User: The target is Arf-GAP with coiled-coil, ANK repeat and PH domain-containing protein.

Target sequence: MTVKLDFEECLKDSPRFRAEIELVQTDVSELETRLEKLVKQCQAMLEAGRVYCQTSKSFVNGLRDLGHHCSGDKTMEECLDKFSLKLSIILEAQGEVIETTQKSVKTKLQNFVKESVRCFFI

Starting binder: MSDERELERLIRRLRREFRRQDRLYRELLDDLKREKRRRGGGRSIAIIIILIIVLRVERRFSKMFMIMLIRILRLLERFFRRFRRRRRR

A model of the two together, with the target as the first chain:
Amino acid sequence: MTVKLDFEECLKDSPRFRAEIELVQTDVSELETRLEKLVKQCQAMLEAGRVYCQTSKSFVNGLRDLGHHCSGDKTMEECLDKFSLKLSIILEAQGEVIETTQKSVKTKLQNFVKESVRCFFI
Amino acid sequence: MSDERELERLIRRLRREFRRQDRLYRELLDDLKREKRRRGGGRSIAIIIILIIVLRVERRFSKMFMIMLIRILRLLERFFRRFRRRRRR
Repeated sequence: MTVKLDFEECLKDSPRFRAEIELVQTDVSELETRLEKLVKQCQAMLEAGRVYCQTSKSFVNGLRDLGHHCSGDKTMEECLDKFSLKLSIILEAQGEVIETTQKSVKTKLQNFVKESVRCFFI
Repeated sequence: MSDERELERLIRRLRREFRRQDRLYRELLDDLKREKRRRGGGRSIAIIIILIIVLRVERRFSKMFMIMLIRILRLLERFFRRFRRRRRR
């Protein structure tokens, strides 16, 4: 019959084999940590862009309000209203692009981290 | 279906939106420059000059930000592609 020594099981139990497994597990954990940090940094950059769009809209509205208060020139007031509206439309569209990118990047990186971790622990 | 194809679609959409926004900025800047010439001077010209400066800053920031987003997405696409090749081997 088989009194077979299972070399695979003996190698798995050796201190040298366990040290090699720990090094691989450490490398995977470090990669995951670096990827998670990159996701946070990317989200922070995208959020700063979103805040920039909001702040820029507020600044343009402030210029419009200042122009109305000081102008006395009805043609100038109409010009400011027209350009403030057009710029607000541009900034709104940019904010929507940033928000869409924020959602897509977050989802894809989170899924990639899950898949990378699962593949390494098979 | 794959994450790579979804990233390519997003990059193409970002490029379309960037081109559209850049055209709108250019048209608005051209309108403001025409208004500046029509007034020729006067007290309200300072407000138009400030708007032109603001629009130039906004346009440059939008361009830089969009280029950076596209470069980040391209790096992610290359990373996914390279990682998938290693799994198959």

The structures and binding effects discussed here, however plausible, are computed predictions and not measurements.

Is a variant with R39N, I47L and I48F likely to gain or lose affinity?

Expert: Likely neither, so the starting design remains the current lead. Binder Arg39 has a salt bridge to target Asp73 and rests on Met76, whereas Asn39 only grazes Thr75. Binder Leu47 trades target Leu80 for Met76, and Phe48 keeps Met76 while adding Cys79. The new packing may offset the lost charge pair.

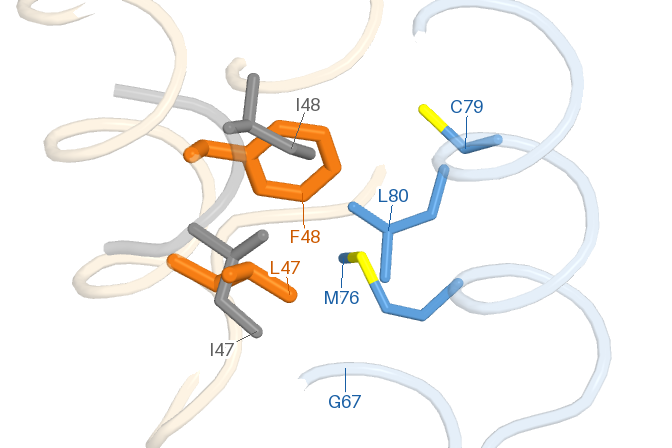
I47L and I48F near target Met76, Cys79 and Leu80, with old side chains gray, new ones orange and target residues blue. These views use one predicted model apiece and draw its polar contacts as dashes; the text counts only contacts that most of the models share.

User: What is the expected outcome of Y25P with L32K?

Expert: Probably much weaker binding, with no reliable pose. In the current lead, binder Tyr25 lies against target Leu87 and Ile90, and binder Leu32 against target Phe83. Proline tends to break helices and lysine puts a charge on a greasy patch, so either could be responsible.

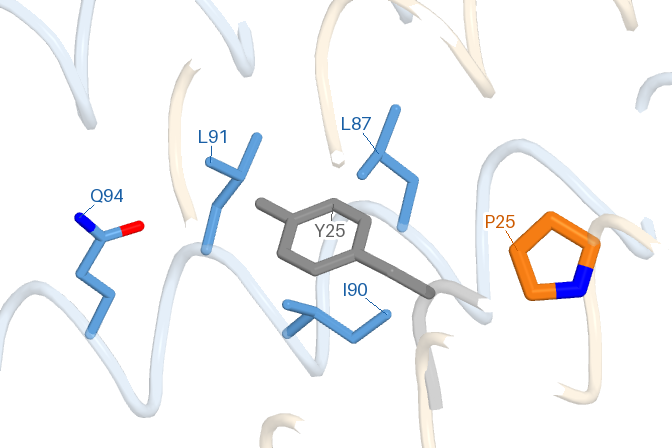
Y25P laid onto the earlier pose, near target Leu87, Ile90 and Gln94.

User: What would you expect from E6Y and I72L?

Expert: Expect roughly unchanged binding. Binder Tyr6 gives up glutamate's salt bridge to target Lys108, but still touches that residue and hydrogen-bonds to Ser104. Binder Leu72 moves from target Met45 to Cys42. Both look like even trades.

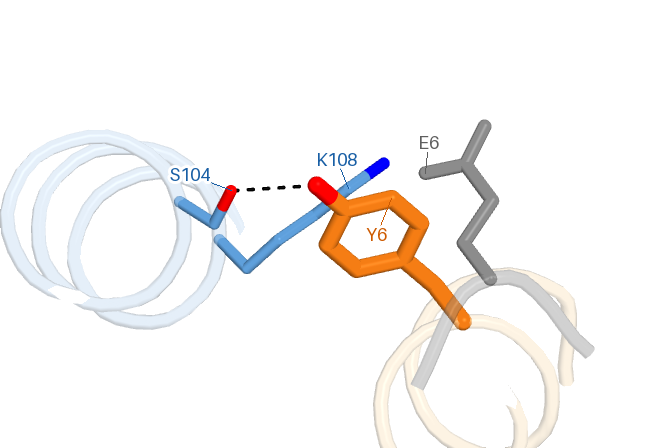
E6Y beside target Ser104 and Lys108.

User: Would binding suffer with Q21M?

Expert: No, it is predicted to hold steady. Binder Met21 keeps glutamine's contact with target Gln94 and adds Ala93, while binder Glu6 loses its salt bridge to target Lys108. Position 21 seems not to need a polar side chain.

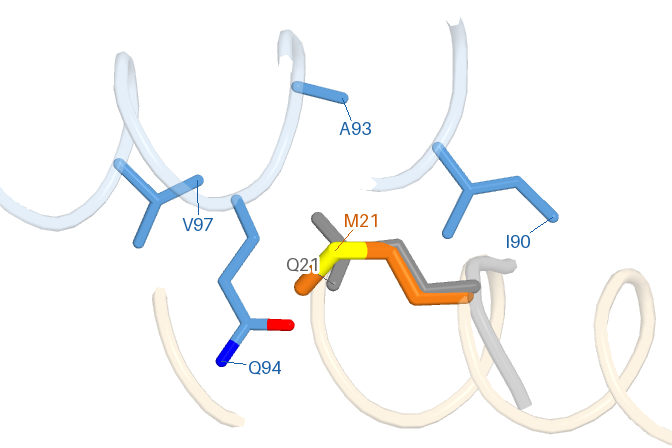
Q21M near target Ala93 and Gln94.

User: True or false: Q21K with R87F makes a weaker binder.

Expert: True, in the prediction. Binder Lys21 hydrogen-bonds to target Gln94 and reaches Leu87, while binder Phe87 touches target Cys119 as arginine does. However, binder Tyr25 and Leu28 both lose target Leu87, and binder Glu17 loses target Val97. The first helix may sit less well, though neither mutation can be singled out.

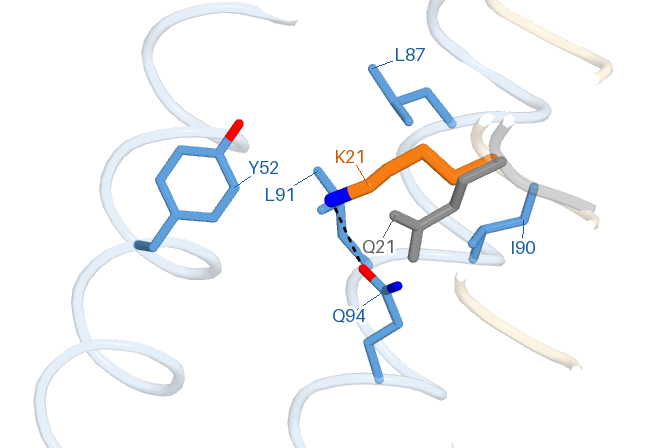
Q21K near target Leu87 and Gln94, with the old binder laid onto the new pose.

User: Should L24H, L28Y and D31N go into affinity maturation?

Expert: No; they are predicted to undermine binding badly, and no dependable pose emerges. In the current lead, binder Leu24 touches target Ile90, Leu28 covers target Phe83, Lys86 and Leu87, and Asp31 pairs with target Lys86. Replacing both leucines with polar rings while removing the charge probably disrupts this whole stretch.

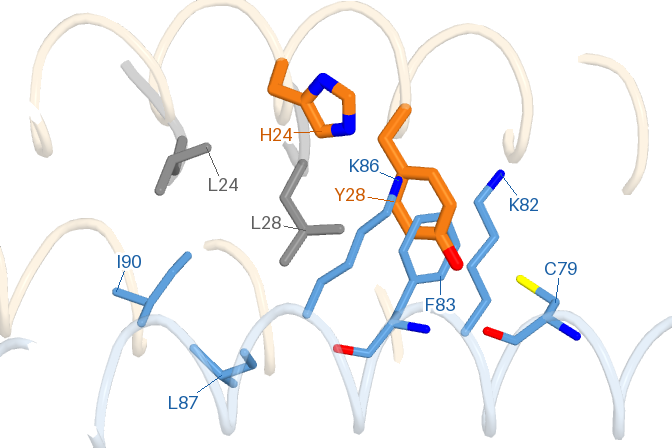
L28Y and L24H laid onto the earlier pose, near target Phe83, Lys86, Leu87 and Ile90.

User: Are Q21L, L32H and F80W together likely to gain or lose affinity?

Expert: Likely to lose a great deal, with the binder's placement left uncertain. The original binder residues Gln21, Leu32 and Phe80 touch target Gln94, Phe83 and Phe112, respectively. Both variants that make position 32 polar fare very poorly, which casts suspicion there, but each carries other mutations.

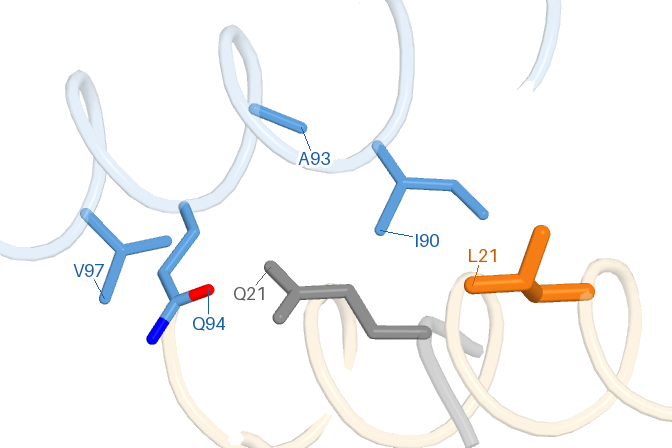
Q21L laid onto the earlier pose, near target Gln94 and Val97.

User: What is the expected outcome of E58L?

Expert: Probably unchanged binding. Binder Glu58 hydrogen-bonds to target Tyr52 and Ser56. Leucine cannot, but it stays against Tyr52 and reaches target Leu87, so hydrophobic contact may compensate.

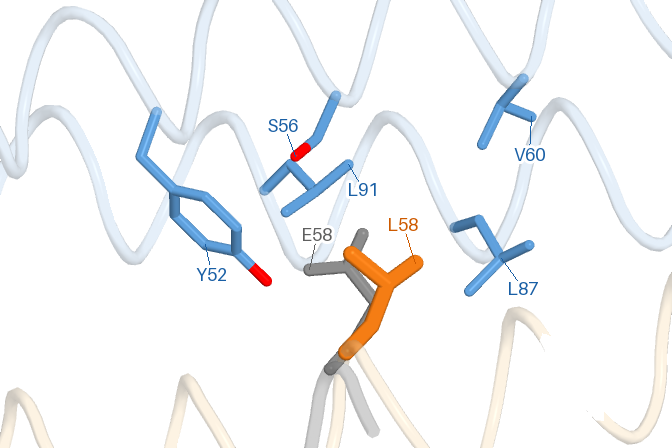
E58L near target Tyr52, Ser56 and Leu87.

User: What would you expect from L28Y alone?

Expert: Expect weaker binding. Binder Tyr28 keeps target Lys86 and adds Ile90, but loses leucine's contacts with Phe83 and Leu87. The long, flat ring apparently cannot settle where leucine does.

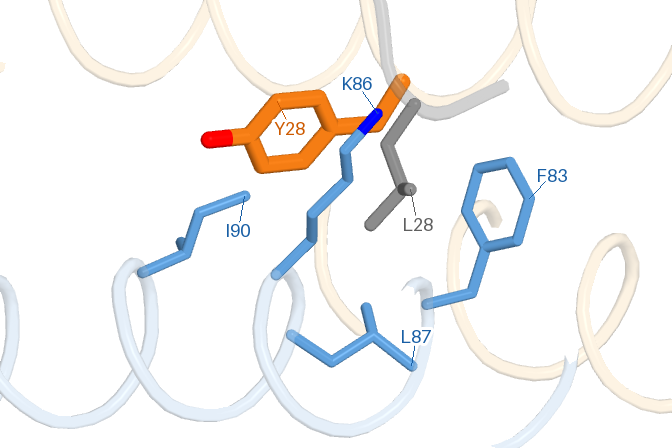
L28Y among target Phe83, Lys86, Leu87 and Ile90.

User: Would binding suffer with E35Q?

Expert: No, it should hold steady in the prediction, although the pose shifts. Binder Glu35 rests on target Cys79, whereas Gln35 only brushes Thr75, Met76 and Cys79. Further along, the helix gains target Thr100 and Thr101 while losing contacts at Ile90 and Gln94. The charge at position 35 seems dispensable.

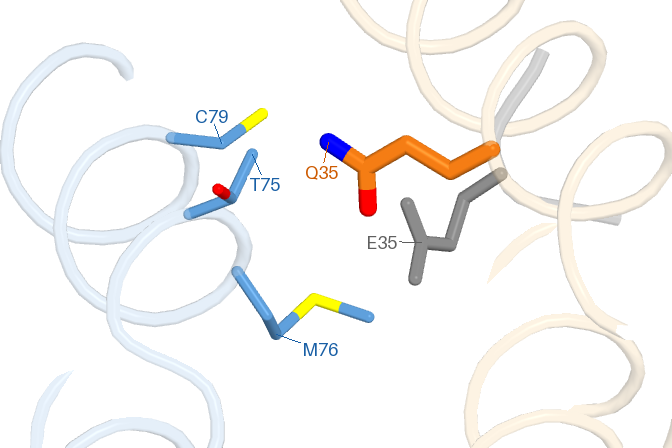
E35Q near target Thr75, Met76 and Cys79, with the old binder laid onto the new pose.

User: True or false: D31E with F61W makes a weaker binder.

Expert: False; it is predicted to bind more strongly and becomes the current lead. Binder Glu31, longer than aspartate, forms salt bridges with target Lys82 as well as Lys86. Binder Trp61 spreads from target Tyr52 onto Gly49, Cys53 and Gln94, plausibly because glycine leaves room for a large ring. Binder Tyr25 also gains a hydrogen bond to target Gln94. Either mutation, or both, could supply the gain.

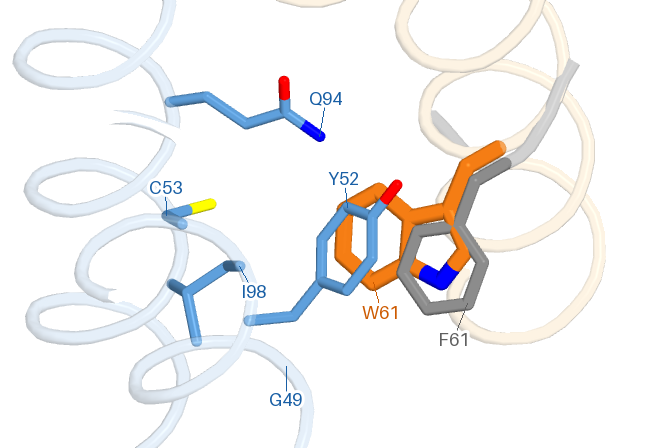
F61W among target Gly49, Tyr52, Cys53 and Gln94.

User: Should E58D go into affinity maturation?

Expert: Yes; it is predicted to boost binding, so it joins D31E and F61W in the current lead. Binder Asp58 keeps both hydrogen bonds to target Tyr52 and Ser56 with a shorter side chain. That may let the helix sit closer, since binder Ile47 now reaches target Leu63 and binder Leu51 reaches target Val60.

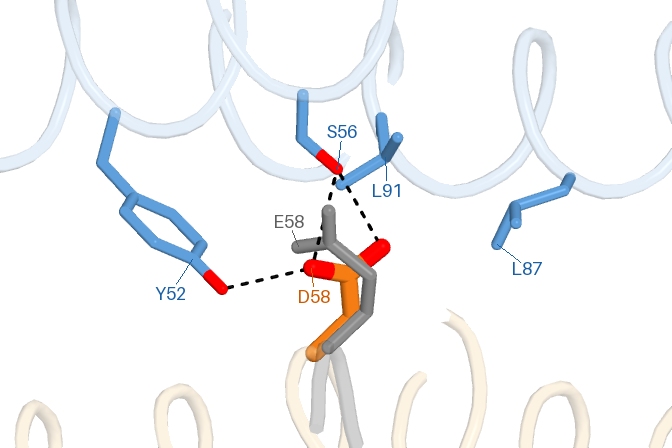
E58D beside target Tyr52 and Ser56.

User: Are E17D, E31L and F79Y likely to gain or lose affinity?

Expert: Likely to lose a lot. Binder Asp17 still touches target Val97, but binder Leu31 forfeits the salt bridges to target Lys82 and Lys86. Binder Phe79 lies on target Leu31 and Leu35, whereas Tyr79 only skims Leu35 and Leu38. The missing charge and a hydroxyl among leucines are both plausible causes.

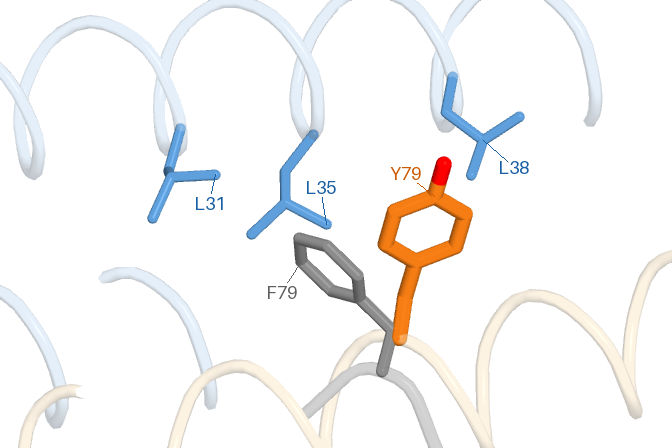
F79Y near target Leu31, Leu35 and Leu38.

User: What is the expected outcome of E17R, L28I and R87H?

Expert: Probably sharply diminished binding. Binder Arg17 keeps target Val97, but Ile28 loses target Leu87, and binder His87 lets go of target Cys119. The hydrogen bond from binder Tyr25 to target Gln94 also disappears. As with tyrosine, position 28 may miss leucine's shape, though the other mutations could contribute.

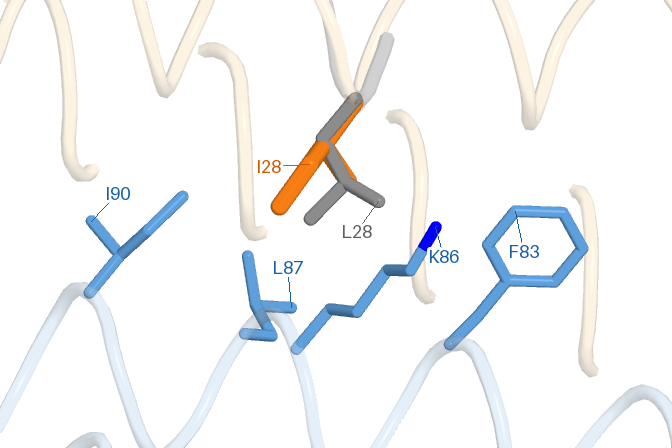
L28I among target Phe83, Lys86, Leu87 and Ile90.

User: What would you expect from F18M and R89Q?

Expert: Expect about the same binding. Binder Met18 drops phenylalanine's contact with target Gln94, apparently at little cost. Position 89, at the binder's tail, has no lasting target contact with either side chain.

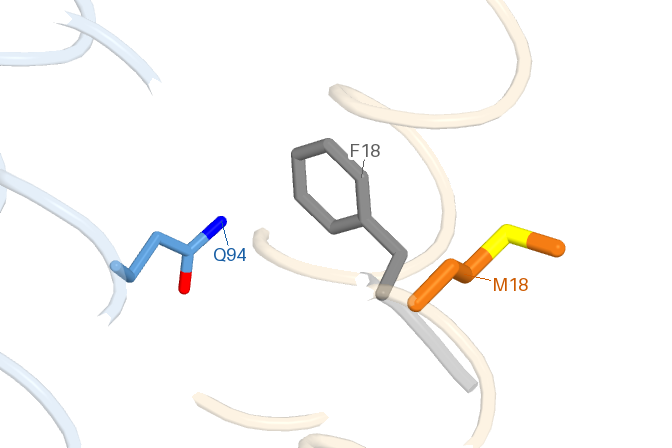
F18M near target Gln94.

User: Would binding suffer with M66N?

Expert: No, it is predicted to stay level. Binder Met66 makes no consistent target contact, while Asn66 hydrogen-bonds to target Gln94. Binder Leu10 and Leu14 lose target Ser104 and Thr101, respectively, which may cancel any benefit.

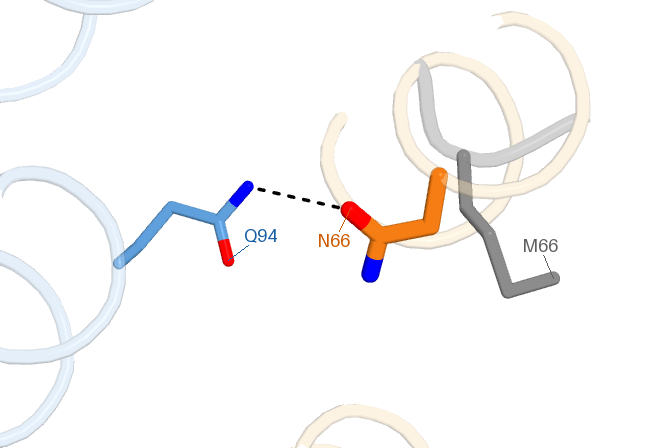
M66N beside target Gln94.

User: True or false: Q21I, I72F and L76M make a weaker binder.

Expert: False; predicted binding strengthens, and all three enter the current lead. Binder Ile21 keeps target Gln94 and adds Val97. Binder Phe72 leaves target Met45 for Leu38 and Cys42, while binder Met76 gives up target Leu38 but keeps Leu109. Binder Trp61 also reaches target Ile98. The hydrophobic surfaces probably mesh better, but no single mutation can take the credit.

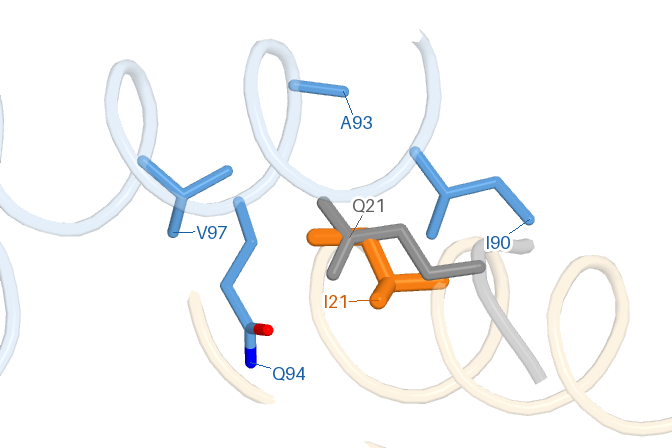
Q21I near target Gln94 and Val97.

User: Should F80V go into affinity maturation?

Expert: It is optional; predicted binding seems unaffected, so the current lead keeps Phe80. The smaller Val80 retains target Phe112 but loses Leu109, which binder Leu7 now touches, perhaps making up the difference.

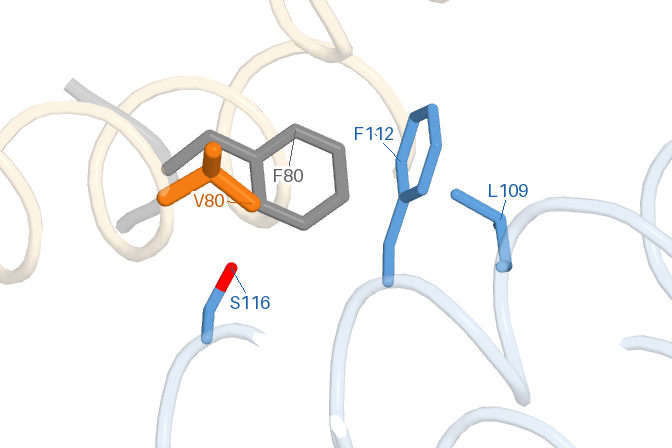
F80V near target Leu109 and Phe112.

User: Which design is best overall?

Expert: The one carrying Q21I, D31E, E58D, F61W, I72F and L76M. It is predicted to bind far better than the starting design, with a confidently modelled interface.

Final binder: MSDERELERLIRRLRREFRRIDRLYRELLDELKREKRRRGGGRSIAIIIILIIVLRVDRRWSKMFMIMLIRFLRLMERFFRRFRRRRRR

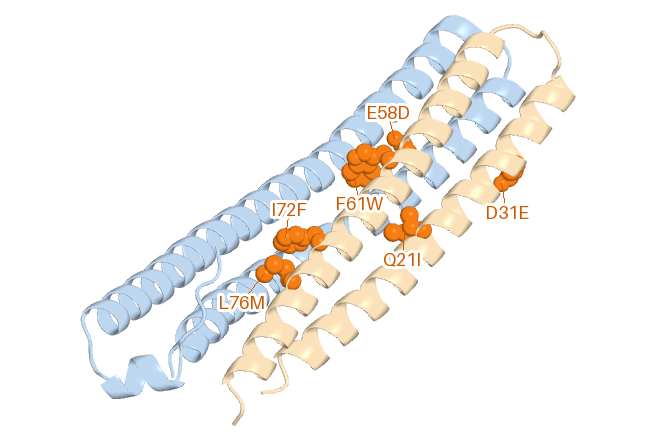
The final complex, with the target pale blue, the binder pale orange and side chains that differ from the start as orange spheres.

User: What does this target want from a binder?

Expert: The predictions favor two helices covering its long hydrophobic face. On the first, they favor binder Leu24, Tyr25, Leu28 and Leu32 against target Phe83, Leu87 and Ile90, with an acid at 31 to meet target Lys82 and Lys86. Ile21 against target Val97 is part of a favorable combination.

On the second helix, the clearest single preference is a short acid, Asp58, bonding to target Tyr52 and Ser56. The best combinations also place a large ring, Trp61, over target Gly49, and the nonpolar Phe72, Met76 and Phe79 along target Leu35, Leu38, Cys42 and Leu109.

The predictions argue against tyrosine at binder position 28. Less certainly, because these come in groups, they disfavor isoleucine at 28, proline at 25, polar residues at 24, 32 or 79, and losing the charge at 31. Binder positions 6, 18, 35, 66, 80 and 89 tolerate the substitutions that leave predicted binding level here, and an extra hydrogen bond alone does not guarantee a gain.